A nanobody against a plant SHSP domain

The binder covers a patch of beta strands and adjoining loops on an SHSP (small heat shock protein) domain-containing protein from fabids. The patch mixes oily side chains with polar ones and a few charges. Every structure and outcome here is computed from a model of the interface, and none is measured.

The target sequence is MELGWWESAAGNVGPIVGAMDIGESDDAYLFRVSLLGVSRDEKDFSCDIDPDGTVFIKGVTTTGENTVCKHSQIFRMQTRNLCPPGHFSITFQLPGPVDHQQFKGNFGIDGMLEGIVKKRLS

The starting nanobody is QVQLVESGGGLVQAGGSLRLSCAASGSGSDIELMGWYRQAPGKQREVVATSNMKGFNFYADSVKGRFTISRDNDKNTVDLQMNNLKPEDTADYYCRAFIENDDDDIESYWGQGTQVTVSS

A model of the two together, with the target as the first chain:
């Protein structure tokens, strides 16, 4: 039995750019940031972390266009409730200082940026 | 030139309340992140609470449920309502703001601090 619509129905209803959660273990911080509608092209996206634990995310949203060309058709968009196209930045503070050289990040096709960074020992 | 001015510190008995306020002036750009940090004598600075311009508020575990951060983006102010204060909340409290400069770099600025003393 095929359940193809379940895969499409599992997504978010609309764009929430910058909603986030922060987690902490004994030796690391985890953060997850919703970046649905954000270009994952390497030239369009950056995530930087300072040693004091401040995270800087910069990117480009590609939703909210007036027209969309898809499958050799031009669609004039009748609504634009998704995030407008353009540059954005998101800045937030982790609970403490970090070893920014021990950072692992993944920005997946589901629009979730996940980062794990080791705490800096004082 | 960006300036951050804190107010509201003082001496209070345990269980009491204080409200800190910080106003930023001289910024030509939206403020990406504003928040409160504290430093007790002999300790490293630690984050207390922050509010970013997307409405995400963060609280240190030690203050959750007791402190409330609120931000007014029109006035560029951030307030910290501190309830049920404990002696371990005694520290210098600093306002910090992160602001995008003309080169799209984000720089931070600190206030001069306001002292909070909680007596037992």
């Amino acid at each position: 039995m095929e359940l193809g619509w379940w895969e499409s129905a599992a997504g978010n209803v609309g764009p929430i750019v910058g909603a986030m959660d922060i987690g902490e273990s004994d030796d690391a911080y985890l953060f997850r940031v919703s970046l649905l509608g954000v270009s994952r092209d390497e030239k369009d996206f950056s995530c930087d972390i300072d040693p004091d634990g401040t995270v800087f995310i910069k990117g480009v949203t590609t939703t909210g266009e007036n027209t969309v060309c898809k499958h050799s058709q031009i669609f004039r968009m009748q609504t634009r409730n998704l995030c407008p196209p353009g540059h954005f930045s998101i800045t937030f503070q982790l609970p403490g200082p970090v070893d920014h050289q021990q950072f692992k990040g993944n920005f997946g096709i589901d629009g979730m940026l996940e980062g794990i960074v080791k705490k800096r020992l004082s | 030139q960006v300036q951050l001015v804190e107010s509201g510190g003082g001496l209070v008995q345990a269980g009491g309340s204080l409200r800190l306020s910080c106003a930023a002036s001289g910024s030509g750009s939206d403020i990406e992140l504003m928040g409160w940090y504290r430093q007790a004598p002999g300790k490293q600075r630690e984050v207390v609470a922050t509010s970013n311009m997307k409405g995400f508020n963060f609280y240190a575990d030690s203050v959750k449920g007791r402190f409330t951060i609120s931000r007014d983006n029109d006035k560029n102010t951030v307030d910290l309502q501190m309830n049920n204060l404990k002696p371990e909340d005694t520290a210098d409290y600093y306002c910090r703001a992160f602001i995008e400069n003309d080169d799209d770099d984000i720089e931070s600025y600190w206030g001069q601090g306001t002292q909070v003393t909680v007596s037992s």

Numbering runs sequentially along each chain rather than following an antibody scheme. Replacements are always in the binder, and each step is compared with the parent, the best design so far.

The first step is N52G, in CDR2, where the asparagine hydrogen-bonds to the backbone of target T91. The binder's predicted grip is greatly loosened, and the model no longer places it reliably. Glycine has no side chain to make that bond and adds flexibility, either of which could unsettle the loop. The starting design remains the parent.

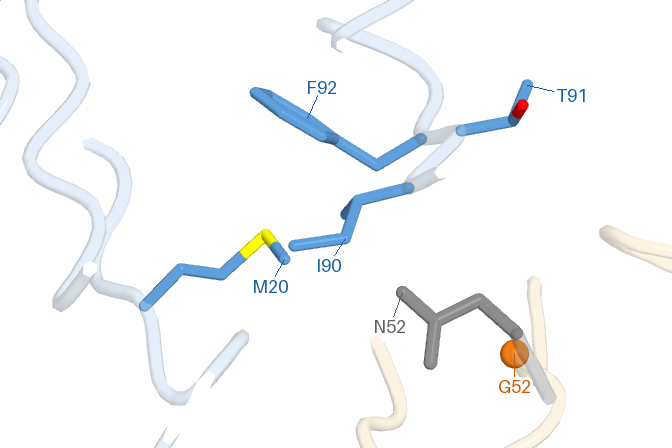
N52G is laid onto the parent's pose near target I90, T91 and F92, with the old side chain gray, the new one orange and target residues blue. Each close-up shows one of several predicted models, with close polar atoms joined by dashes; some don't hold up in repeat predictions, and the text doesn't count them.

Next comes F58P+F98G+D104N. In the parent, F58 of CDR2 rests on target P95, F98 of CDR3 covers target T54, F56 and T91, and D104 makes a backbone hydrogen bond with target K58. The replacements give a lower predicted affinity and no dependable pose. Losing both aromatic rings is a plausible cause, though the effects cannot be separated. The parent stays.

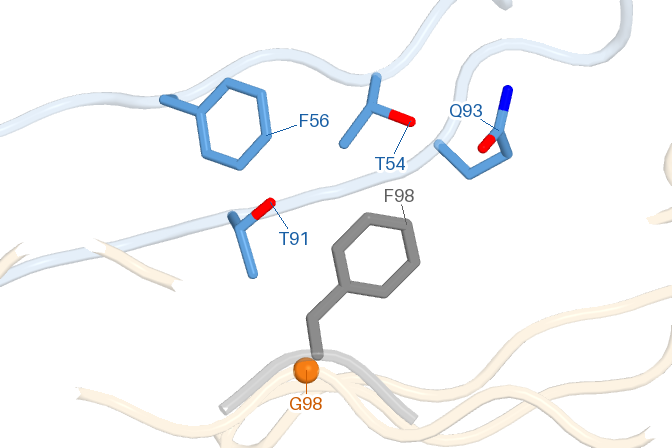
F98G is shown with target T54, F56, T91 and Q93.

L33I+F98H+D104R alters those two CDR3 positions again, along with L33 of CDR1, which lies against target T91 and F92. Predicted binding goes down sharply, and the pose becomes uncertain. Isoleucine branches closer to the backbone than leucine and may fit poorly, but any of the three could contribute. None is kept.

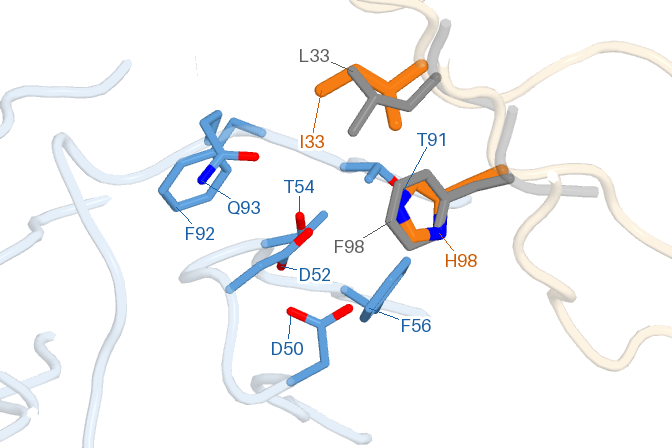
F98H and L33I appear with target T54, F56, T91 and F92.

L33F+F56L+F58M reshapes the hydrophobic contacts of binder L33 with target T91 and F92, binder F56 with target M20 and I22, and binder F58 with target P95. In the model, this mutant looks like a long step backward, with no settled placement. All three positions remain hydrophobic, so shape probably matters as well as oiliness. The parent is unchanged.

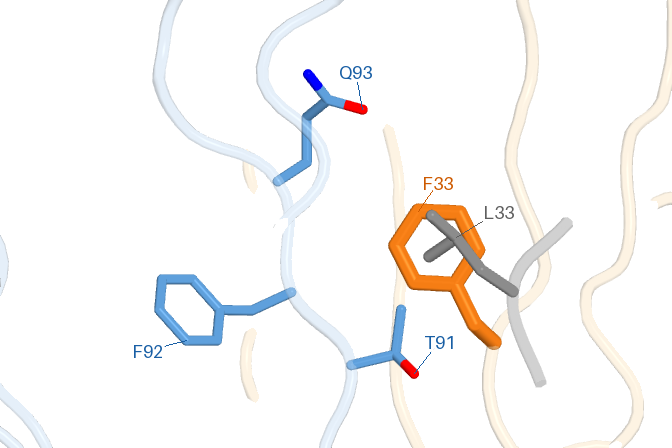
L33F is shown beside target T91, F92 and Q93.

N52F+F98W+D104Q replaces the binder residues that bond to target T91 and K58, and the ring over target T54 and F56. Against the parent, it likely loses heavily on predicted binding and yields no trustworthy pose. Phenylalanine cannot make the asparagine's hydrogen bond, and the larger rings may crowd the strands. The set is dropped.

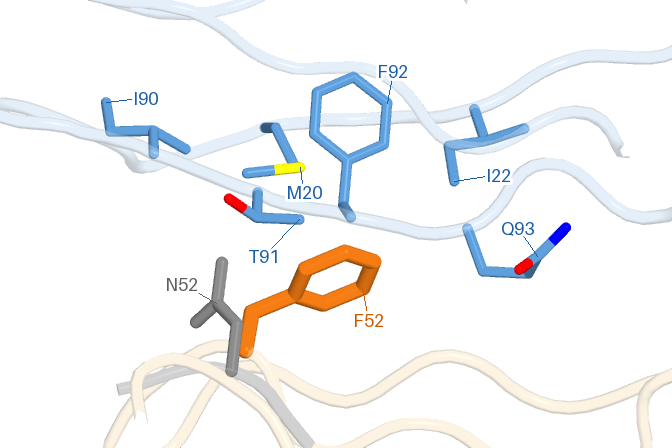
N52F is laid onto the parent's pose near target I90, T91 and F92.

In E32S+L33H+E100S, the outgoing E32 hydrogen-bonds to target S89, L33 leans on target T91 and F92, and E100 only grazes target K58 and S89. This form is predicted to grip far less tightly, and its position is unresolved. Serine may be too short for the glutamate's bond, and histidine too polar for the leucine's place. The parent stands.

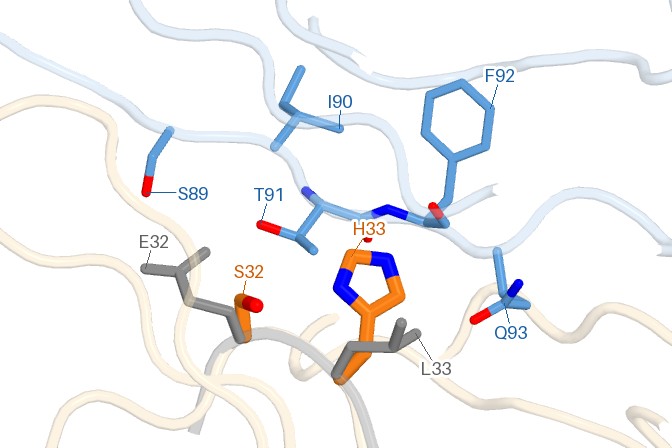
L33H and E32S are laid onto the parent's pose along target S89 to Q93.

The binder is next altered by F56T alone, replacing the ring that meets target M20 and I22. Its computed grip is loosened severely, leaving no reliable pose. Small, partly polar threonine probably cannot cover these oily residues. It is not carried forward.

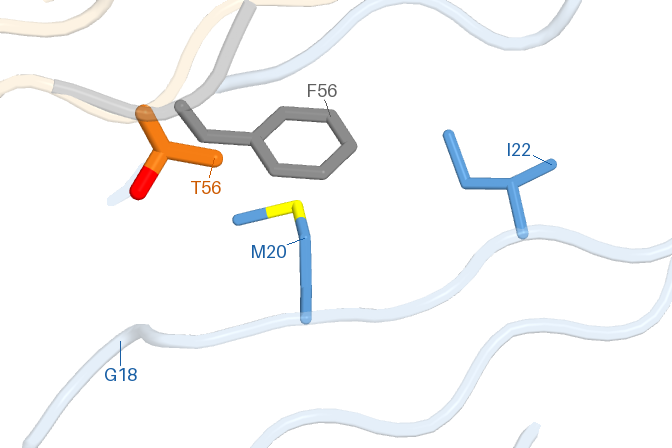
F56T is shown with target G18, M20 and I22.

F98L swaps the ring over target T54, F56 and T91 for a branched chain. Predicted affinity is badly compromised, and the model cannot settle on a placement. Since leucine is also hydrophobic, the site seems to need something more, perhaps a flat ring against target F56. The binder keeps F98.

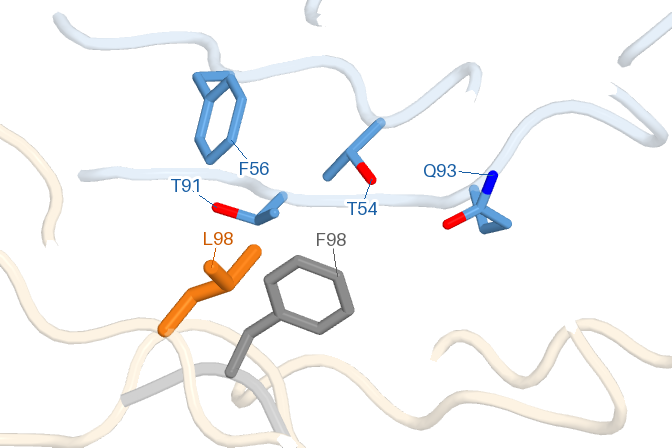
F98L appears with target T54, F56, T91 and Q93.

R96Q+F98Y+D105E changes that same ring and two other CDR3 residues: R96, which forms a salt bridge with target D52, and D105, which brushes target K58. Modelled binding falls steeply, with no credible pose. Neutral glutamine cannot form the salt bridge, although tyrosine's added hydroxyl could also be responsible. The starting design is still the parent.

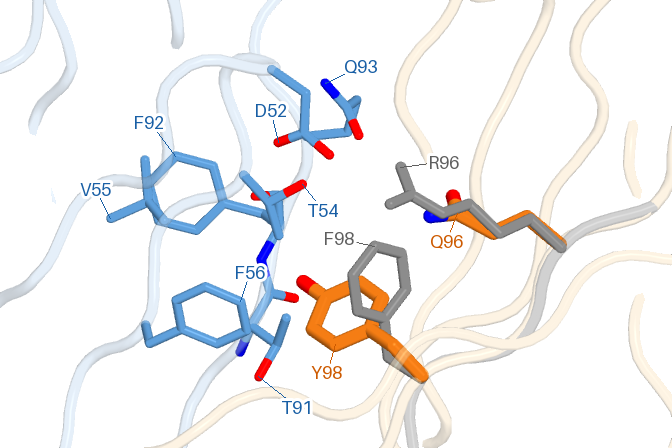
F98Y and R96Q are laid onto the parent's pose near target D52, T54 and F56.

F58V shrinks the CDR2 side chain resting on target P95. This mutant looks like a large improvement in predicted binding. The valine touches target I22 and Q93 as well as P95. Binder K54 gains target G18 and binder F56 gains target F92, while binder F98 slips off target T91. A compact side chain probably lets CDR2 settle closer than the ring allowed. F58V becomes the parent.

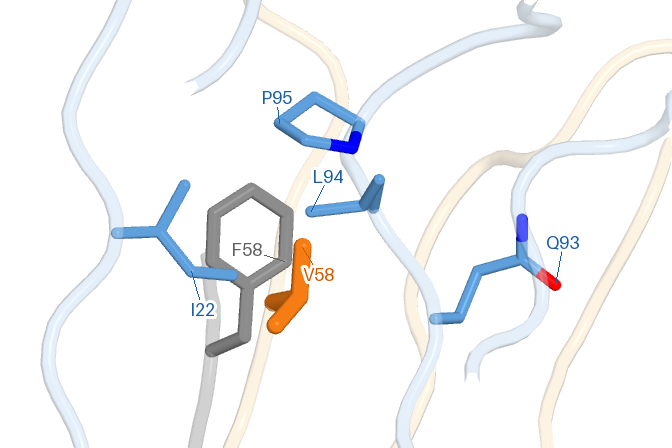
F58V is shown with target I22, Q93, L94 and P95.

E32V+T50S+R96L replaces the binder residues that hydrogen-bond to target S89, touch target Q93 and pair with target D52, respectively. Against the new parent, it is predicted to lose by a wide margin, and its pose is in doubt. Valine and leucine can supply neither the hydrogen bond nor the salt bridge, which may explain the loss. The parent is retained.

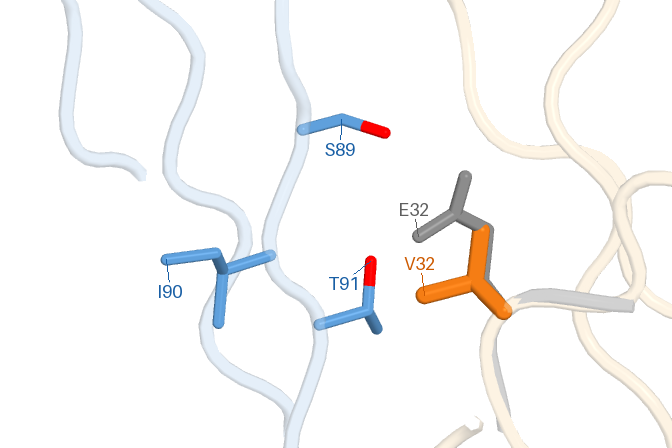
E32V is laid onto the parent's pose near target S89, I90 and T91.

In D30N+K54E+D105E, the original D30 has no lasting target contact, K54 lies on target G18 and I90, and D105 skims target K58. This form grips less tightly in the prediction. Binder E54 keeps target I90 but loses G18, and neither N30 nor E105 holds a contact. A negative charge may suit the largely nonpolar surroundings of position 54 poorly, though it is not tested alone. These replacements are set aside.

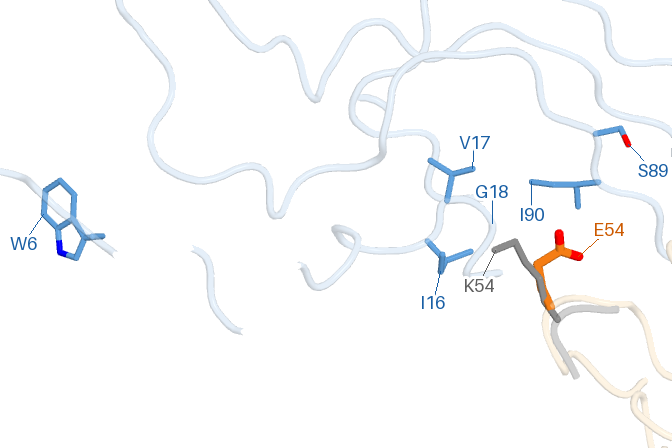
K54E appears with target V17, G18, S89 and I90.

The binder is then altered by K54Q+F56L+D104R. Beforehand, its K54 touches target G18 and I90, its F56 covers target M20, I22 and F92, and its D104 bonds through the backbone to target K58. The predicted grip is tightened. Q54 now meets target P15, M20 and I90, L56 keeps the ring's partners, and R104 retains the backbone bond while reaching target H87. Binder E32 adds packing on target S89 and a hydrogen bond to T91, and binder N52 reaches target F92, though binder V58 leaves target I22.

Neutral glutamine may suit the oily patch, and arginine's length offers extra reach, but the credit belongs to the set. F56L and D104R both appeared in earlier losing sets, so a group's result is no verdict on each member. This design becomes the parent.

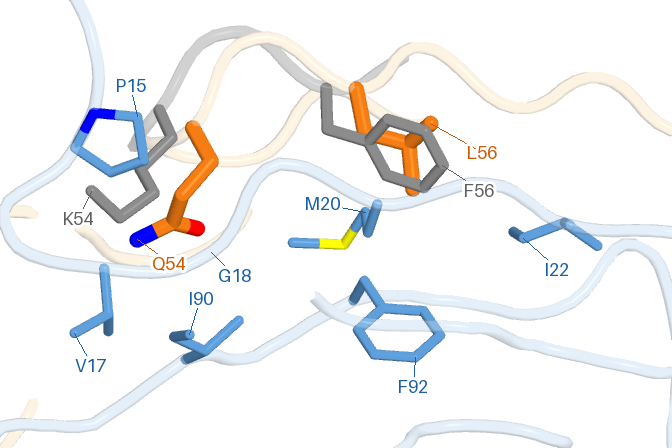
K54Q and F56L are shown with target P15, M20, I22, I90 and F92.

F98H now comes alone, replacing a ring that in this parent touches target T54, F56 and T91. Predicted affinity is about conserved. Histidine keeps the same partners, which, given leucine's loss on the earlier parent, suggests that a flat ring matters more than hydrophobicity here. With no clear gain, F98 stays.

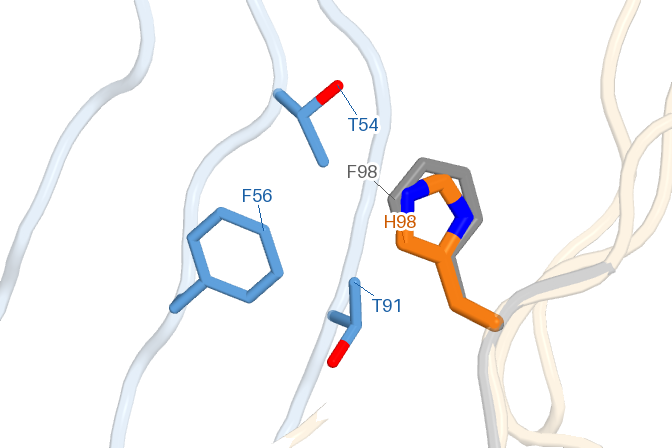
F98H is shown against target T54, F56 and T91.

L56F+F98Y+R104D restores two starting residues and adds a hydroxyl to the ring at 98. The outgoing L56 touches target M20, I22 and F92, F98 covers target T54, F56 and T91, and R104 contacts target K58 and H87. Computed binding goes down a long way. Binder F56 keeps the same partners, Y98 hydrogen-bonds to target T54 but leaves T91, and D104 loses target H87. Binder E32 gives up its added contacts and framework Y37 its packing on target Q93, while binder I106 gains target K58. The new hydrogen bond may come at the cost of fit elsewhere, but the reversions could also be responsible. The parent stays.

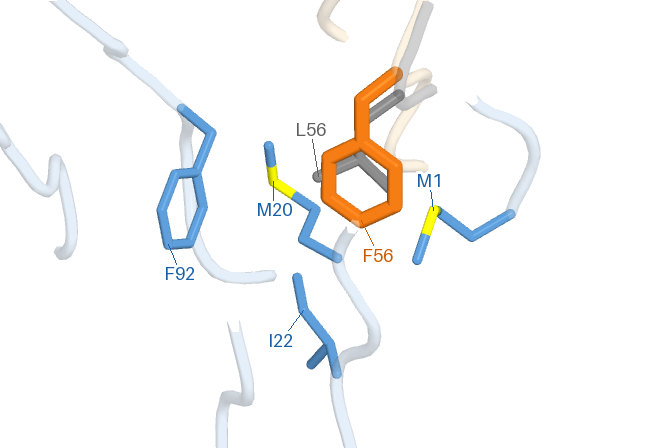
L56F appears with target M20, I22 and F92.

E32L+D105P+E107H replaces E32, which hydrogen-bonds to target S89 and T91, D105, now in a salt bridge with target K58, and E107, which has no regular contact. In the prediction, this mutant looks like a wash. L32 packs against target S89 and T91, while P105 and H107 make no stable contact. Binder R104 loses its partners, but binder E100 bonds to target S89 and I106 reaches target K58. The gains may offset the losses, and the parent is kept.

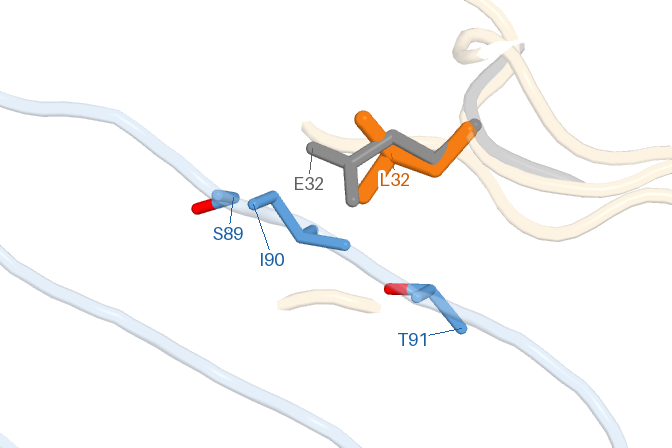
E32L is shown beside target S89, I90 and T91.

The best design overall carries K54Q+F56L+F58V+D104R. It is predicted to bind far better than the start, with a confidently modelled interface.

Its sequence is QVQLVESGGGLVQAGGSLRLSCAASGSGSDIELMGWYRQAPGKQREVVATSNMQGLNVYADSVKGRFTISRDNDKNTVDLQMNNLKPEDTADYYCRAFIENDDRDIESYWGQGTQVTVSS

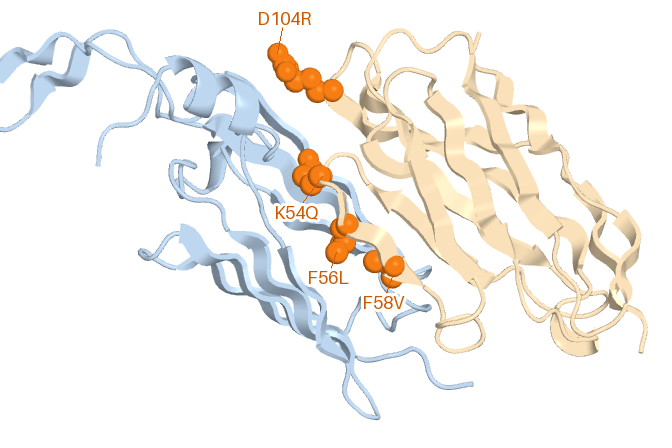
The final complex shows the target in pale blue, the binder in pale orange and the side chains that differ from the start as orange spheres.

The predictions favor a binder that closely follows the target's strand from S89 to Q93. Binder N52 bonds to its backbone, L33 covers target T91 and F92, and Y37, V47 and T50 surround target Q93. Beside that strand, they favor compact valine at binder 58 against target L94 and P95, a substantial hydrophobe such as leucine at 56 against target M20 and I22, and neutral glutamine at 54, the last two choices supported as part of a set.

In CDR3, the predictions favor phenylalanine or histidine at 98 over target T54 and F56, R96 opposite target D52, and arginine at 104 near target H87, although neither arginine is tested alone. Binder positions 32 and 105 appear more forgiving. The clearest things to avoid are glycine at 52, threonine at 56 and leucine at 98, along with a return to the bulky ring at 58. Replacing L33, removing the charge at 96, or placing tyrosine at 98 or glutamate at 54 also looks risky, but that evidence comes only from combined replacements.